# An antibody against a helical face of a DUF3303 protein

A lysine projected from a helix of the target, a bacterial DUF3303 domain-containing protein, into an acidic patch on the light chain of the starting antibody Fv. All structures and binding changes described here came from computation, and none was observed experimentally.

Target sequence: MRLIMKFSIPVVKGNEAVSDGSLKVAFQKMVEQLQPEAAYFHLVDGCRGGTIVFEADEPSQMAVTCEPLFAALNAKIDIQPAISLDELLEKL

Starting design: VH: EVQLVESGGGLVQPGGSLRLSCAASGFTSKKYISHWVRQAPGKGLEWVSAITVNLGLIYYADSVKGRFTISRDNSKNTLYLQMNSLRAEDTAVYYCARQEYIDPTDLLLTMVWGQGTLVTVSS VL: DIQMTQSPSSLSASVGDRVTITCQASQDIHDLLNWYQQKPGKAPKLLIYDADILQTGVPSRFSGSGSGTDFTFTISSLQPEDIATYYCQQRDLSGWTFGQGTKVEIK

Structure prediction before any mutation:
Amino acid sequence: MRLIMKFSIPVVKGNEAVSDGSLKVAFQKMVEQLQPEAAYFHLVDGCRGGTIVFEADEPSQMAVTCEPLFAALNAKIDIQPAISLDELLEKL
Amino acid sequence: EVQLVESGGGLVQPGGSLRLSCAASGFTSKKYISHWVRQAPGKGLEWVSAITVNLGLIYYADSVKGRFTISRDNSKNTLYLQMNSLRAEDTAVYYCARQEYIDPTDLLLTMVWGQGTLVTVSS
Amino acid sequence: DIQMTQSPSSLSASVGDRVTITCQASQDIHDLLNWYQQKPGKAPKLLIYDADILQTGVPSRFSGSGSGTDFTFTISSLQPEDIATYYCQQRDLSGWTFGQGTKVEIK
Repeated sequence: MRLIMKFSIPVVKGNEAVSDGSLKVAFQKMVEQLQPEAAYFHLVDGCRGGTIVFEADEPSQMAVTCEPLFAALNAKIDIQPAISLDELLEKL
Repeated sequence: EVQLVESGGGLVQPGGSLRLSCAASGFTSKKYISHWVRQAPGKGLEWVSAITVNLGLIYYADSVKGRFTISRDNSKNTLYLQMNSLRAEDTAVYYCARQEYIDPTDLLLTMVWGQGTLVTVSS
Repeated sequence: DIQMTQSPSSLSASVGDRVTITCQASQDIHDLLNWYQQKPGKAPKLLIYDADILQTGVPSRFSGSGSGTDFTFTISSLQPEDIATYYCQQRDLSGWTFGQGTKVEIK
């Protein structure tokens, strides 16, 4: 199942994570764990954040995915299912 | 169960070329990073190259950059290392390794290695 | 390029002894450090990842600690089957670097 994850990092925690290098480490582990098909980092409501598109097979994988970001970055996370344009056109 | 098998090693003259293959079987995850690591006779481990499965990020050690090309064929579950302009210092056993799913809080990381293939660069 | 320095290069110990190997990174690598065991003629085997997490199926006598630049690998009670060369490895996404290895022998 394809998922879109949008996340944001509180400004103070983001500043701390940049200063001590833990932001880079957290993003490396996220990319390694998720193996996304697309990953873009951008501002979300004035905070550091991003949009990540990846596949998961089971609901329990969402919990495993979110916990490192919660713990390392106090991230706010929103996940929703998605389909590609080709997949949509096949259903119409 | 899970297995990586390298092939394509052999004797080659300096300046020559060789292509290594690494066939994967028994893996169920599509989330991994593939690596080549080499070990010269009697020496330590040296990382060579990596490729991520979905984003297709490719990295090389400085010692091989411009001479070696990592690639993969998803339809055959096979990783490749194209080695050009070979030098005597490239003589080593070449291992492929697969790094699957890294979770800093749990036992989800797996690292699987092949048995290696010997490359000898000599006149 | 991140350099990894292991100490010692080799050691001899008796069965049952506590064995300690250290690894030092040239820059802060946080917890991105693995420990491998390699027996002669065999591929490396991952023992510990991310400084202190034991790989599934690895005996509990193996442990790791540290973060930043200074890391320690410990065998709490050396066994005959632990004769091998041990490597630390930093695992930055853009490229790995191994330590030079520590050969462990039985007296």

Numbering runs sequentially along each chain, without an antibody numbering scheme. Antibody residues are marked heavy or light, and unmarked residues belong to the target.

That lysine, K29, formed salt bridges with light D31 and light D50. Along the same helix, K24 paired with light D92 and E32 with light R91. The heavy chain covered Q33, L34 and the following loop at Q35 and P36. Each trial modified the best design so far.

## Heavy CDR3 and the light-chain loops

Trial 1, heavy I102Y + P104V, was predicted to bind much more weakly. Neither original CDR3 residue had touched the target consistently. The tyrosine did not either, while the valine settled against Q61. Elsewhere, heavy K31 lost its hydrogen bond to the E55 backbone, and heavy Y101 left Q33. Proline restricts a backbone, so removing it may have reshaped the loop, but the tyrosine could also have been responsible.

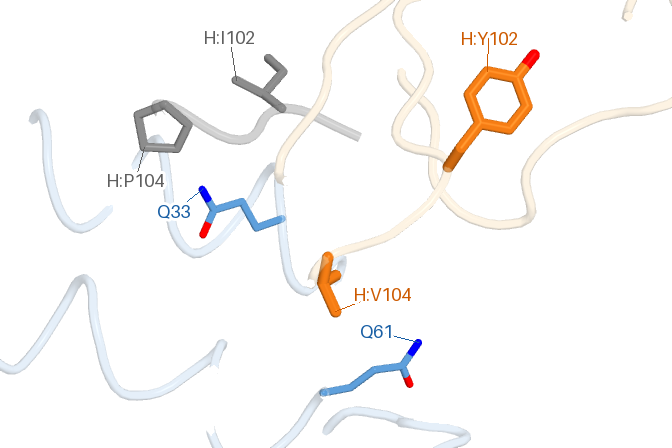
Heavy I102Y + P104V near Q33 and Q61, with the old binder overlaid on the new pose, old side chains in gray, new ones in orange and target residues in blue. These views use one predicted model apiece and draw its polar contacts as dashes; the text goes by what most predictions agree on, which may be fewer bonds.

In trial 2, light H30S + D31E left predicted binding about the same. The CDR1 histidine had hydrogen-bonded to the D20 backbone and rested on G21 and V25, whereas serine only grazed V25. Glutamate preserved the salt bridge to K29. New backbone hydrogen bonds, from heavy V53 to Q35 and heavy L55 to P36, may have offset the losses. The pair was not kept.

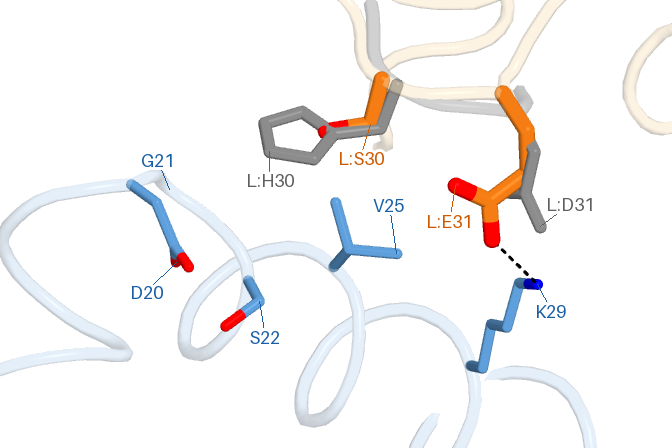
Light H30S + D31E beside D20, G21, S22, V25 and K29.

Heavy D103N, alone in trial 3, was predicted to bind far more weakly. This CDR3 aspartate had no persistent target contact, yet the variant could not be placed reliably on the target. Asparagine has nearly the same shape without the charge, so the carboxylate may have supported the loop's conformation. The contacts did not reveal the cause.

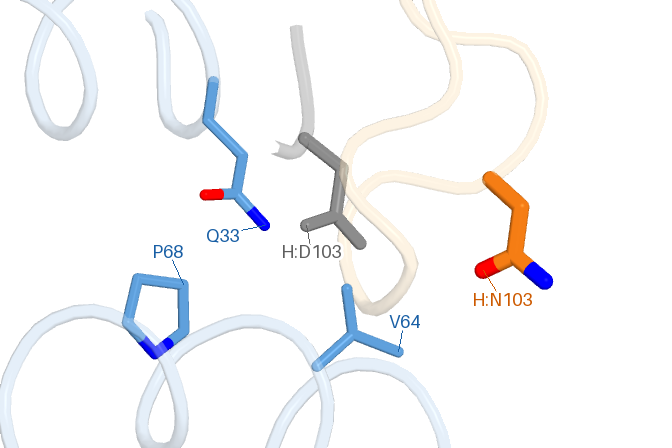
Heavy D103N near Q33, V64 and P68, with the variant overlaid on the earlier design's pose.

Trial 4 combined light H30N + R91I and gave weaker predicted binding. Asparagine stayed on V25 but gave up D20 and G21. In light CDR3, isoleucine retained the backbone hydrogen bond to Q28 and removed a positive charge near K29, but could not form the salt bridge to E32. Since the histidine's contacts had been lost without a net penalty in trial 2, the missing arginine was the likelier cause, though it was not tested alone.

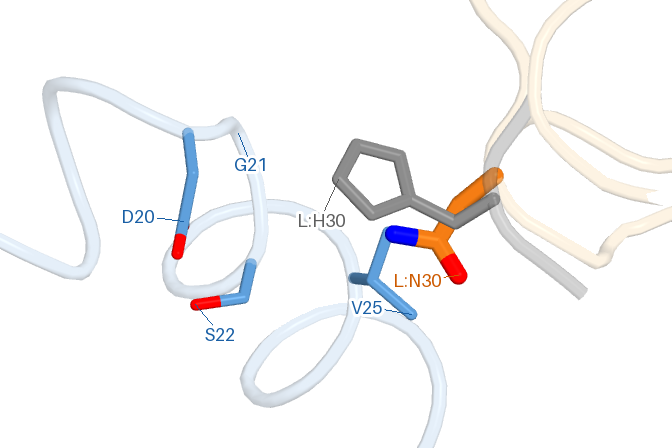
Light H30N beside D20, G21, S22 and V25.

## The contacts around S60 and Q28

With heavy Y32F + T105E, trial 5 was predicted to bind more tightly. Heavy position 32, in CDR1, only brushed Q35 with or without its hydroxyl. In CDR3, the threonine had made no lasting contact, while the longer glutamate just reached S60 and V64. Later comparisons showed it hydrogen-bonding to S60, a plausible benefit of a carboxylate near a hydroxyl. Neither substitution could be credited separately, and both were carried forward in the new best design so far.

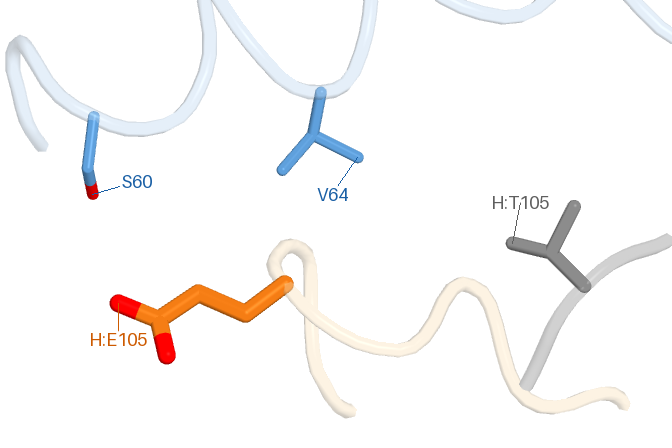
Heavy T105E near S60 and V64, with the old binder overlaid on the new pose.

Trial 6, light L93I, made no clear difference to predicted binding. Both leucine and isoleucine lay against Q28 and hydrogen-bonded to it through their backbone, an interaction that need not depend on side-chain branching. Heavy K31 added a hydrogen bond to the L34 backbone without evident benefit. Leucine was retained.

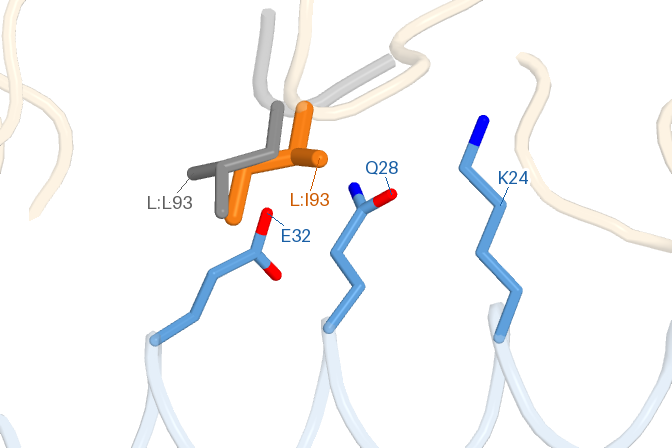
Light L93I with K24, Q28 and E32.

## Heavy CDR3 at E32 and Q33

Heavy Y101I was predicted to bind about as tightly as the best design so far in trial 7. The tyrosine had lain across E32 and Q33 and hydrogen-bonded to E32. Isoleucine kept only the Q33 contact, while heavy Q99 took up hydrogen bonding to E32 and heavy K31 bonded to the L34 backbone. The aromatic ring thus appeared replaceable, but the substitution was not adopted.

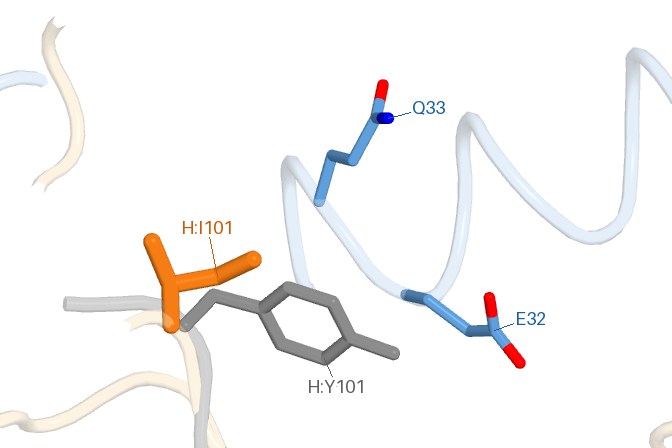
Heavy Y101I against E32 and Q33.

Trial 8 tested heavy Y101V, which was predicted to bind more tightly. Valine likewise gave up the tyrosine's contacts with E32 and stayed on Q33, and heavy Q99 again bonded to E32. The gain came despite light R91 sitting close to the like-charged K29. Because isoleucine had produced the same handover to heavy Q99, that bond alone did not explain the result. The smaller valine may simply have fitted better. It joined heavy F32 and heavy E105 in the best design so far.

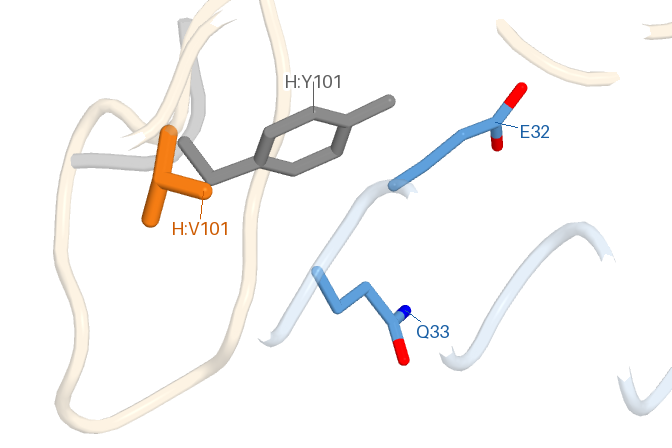
Heavy Y101V against E32 and Q33.

For heavy L107G + light L93I, in trial 9, predicted binding was essentially unchanged. Glycine removed the CDR3 leucine's packing against Q33 and V64, while light I93 preserved the Q28 contacts. Light R91 was no longer close to K29, which might have compensated. The heavy-chain leucine seemed dispensable in this combination, but neither substitution was kept.

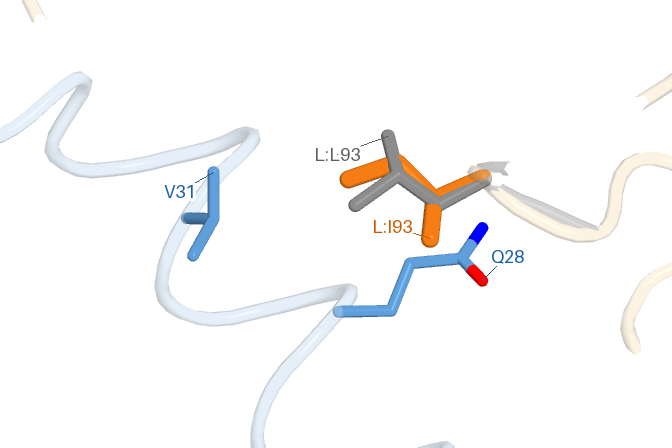
Light L93I near Q28 and V31.

## The Q35 loop and the neighboring strands

Trial 10 paired heavy K31L + light L32S and was predicted to bind much more weakly. The heavy CDR1 lysine had hydrogen-bonded to the backbones of L34 and E55 and lain against L34 and Q35. Leucine, with no side-chain donor, kept only the Q35 packing. In light CDR1, serine scarcely reached V25, which leucine had covered. The salt bridge from light D50 to K29 and the hydrogen bond from light R91 to Q28 also disappeared. New contacts with Q28, E32 and T65 did not make up for these losses, and either substitution could have driven the decline.

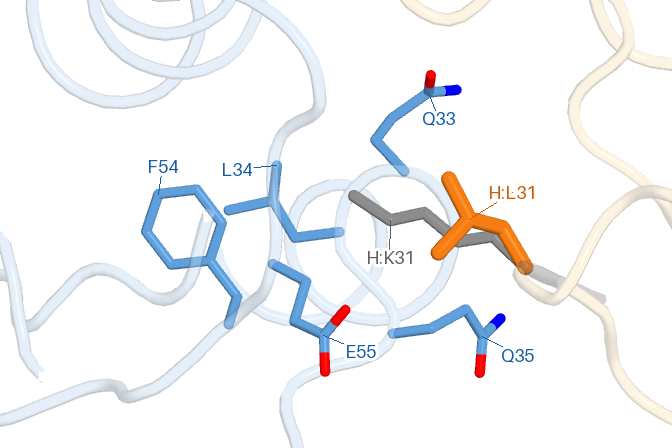
Heavy K31L among Q33, L34, Q35, F54 and E55.

Predicted binding held roughly level in trial 11, with heavy T52I + light L93I. The CDR2 threonine had only skimmed Q35, and isoleucine skimmed both Q35 and V31, apparently too lightly to gain from being more hydrophobic. Heavy V53 lost its packing on Q35, light R91 was no longer near K29, and the Q28 contacts persisted. The pair was set aside.

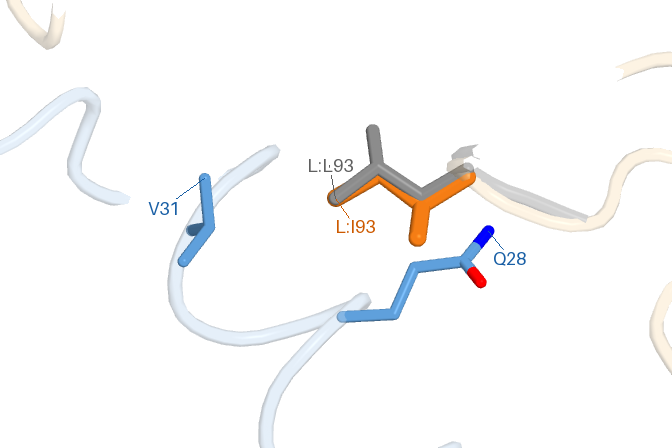
Light L93I beside Q28 and V31.

In trial 12, heavy L55Y + E105N was predicted to bind more weakly. The CDR2 leucine had rested on P36 and A38. Tyrosine shifted along the strand to A38 and A39 and hydrogen-bonded to the A39 backbone. Asparagine preserved the glutamate's hydrogen bond to S60. Losing the nonpolar contact with P36 or the negative charge in heavy CDR3 may have outweighed the new bond, but the two effects were not separated.

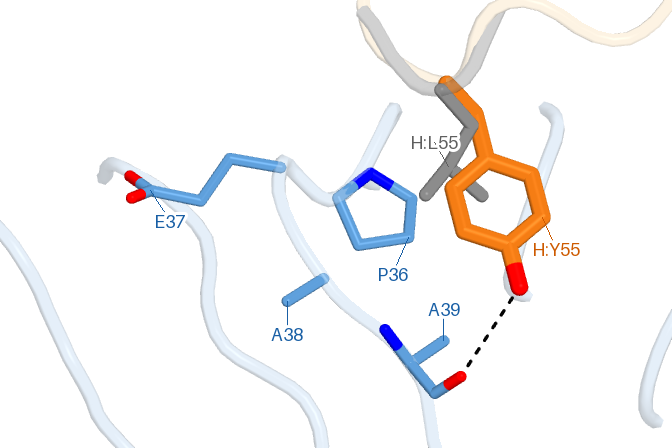
Heavy L55Y along P36, E37, A38 and A39.

## The helix from Q28 to L34 and its exit loop

Light Y49F + R91E, trial 13, led to weaker predicted binding. The framework tyrosine had been in marginal contact with E32, and phenylalanine had no stable contact. Light E91 kept the backbone hydrogen bond to Q28 but replaced the salt bridge to E32 with like charges in close proximity. Heavy Q99 also lost its bond to E32. Together with trial 4, this suggested that pairing with E32 mattered more than avoiding repulsion from K29, although both trials included a second substitution.

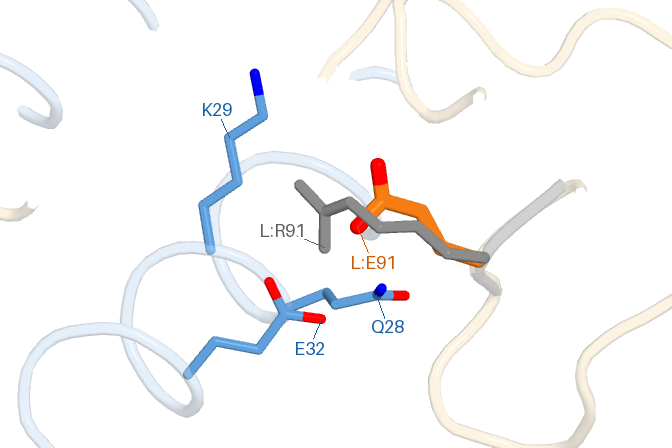
Light R91E near Q28, K29 and E32.

Trial 14 returned to light L93I alone, now with heavy V101 present, and predicted binding was about the same. Packing and backbone hydrogen bonding to Q28 were preserved, so the two isomers appeared interchangeable. Leucine stayed.

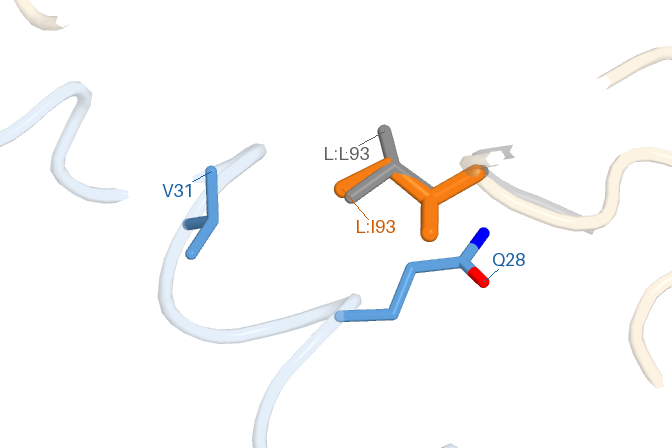
Light L93I next to Q28 and V31.

The heavy F32L variant of trial 15 was predicted to bind more weakly. Both side chains made only glancing contact with Q35, but with leucine, heavy K31 stopped packing against L34 and heavy V53 against Q35. A new contact between heavy N54 and E37 did not compensate. The aromatic ring, shared by tyrosine and phenylalanine, may have helped position the neighboring loops.

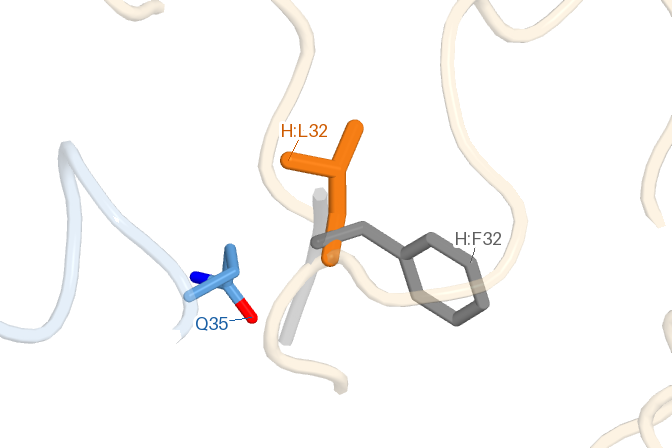
Heavy F32L beside Q35.

## What the target wants from a binder

The best design overall came from trial 8 and carried heavy Y32F + Y101V + T105E. It was predicted to bind more tightly than the starting design, with moderate confidence in the modelled interface.

Final design: VH: EVQLVESGGGLVQPGGSLRLSCAASGFTSKKFISHWVRQAPGKGLEWVSAITVNLGLIYYADSVKGRFTISRDNSKNTLYLQMNSLRAEDTAVYYCARQEVIDPEDLLLTMVWGQGTLVTVSS VL: DIQMTQSPSSLSASVGDRVTITCQASQDIHDLLNWYQQKPGKAPKLLIYDADILQTGVPSRFSGSGSGTDFTFTISSLQPEDIATYYCQQRDLSGWTFGQGTKVEIK

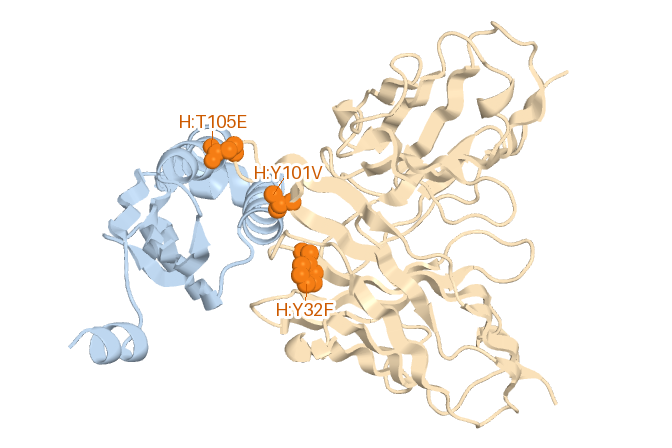
The final complex, with the target in pale blue, the binder in pale orange and side chains that differ from the start as orange spheres.

Along the helix, the predictions favored complementary charges: acids at light 31 and 50 for K29, an acid at light 92 for K24, and arginine at light 91 for E32. They also favored leucine at light 32 against V25, and accepted leucine or isoleucine at light 93, whose backbone bonded to Q28.

On the heavy side, the favored design used lysine at 31 for the L34 and E55 backbones, an aromatic ring at 32, leucine at 55 over P36 and A38, and glutamate at 105 near S60. At heavy 101, compact valine against Q33 was preferred to isoleucine or tyrosine, with heavy Q99 bonding to E32. Only the preferences at heavy 32, 101 and 103 and the tolerance at light 93 were tested by single substitutions.

The predictions argued against placing an acid opposite E32, removing heavy K31 and light L32 together, or disturbing heavy 102 to 104, especially the aspartate at 103. Residues that hardly touched the target were not necessarily free to change.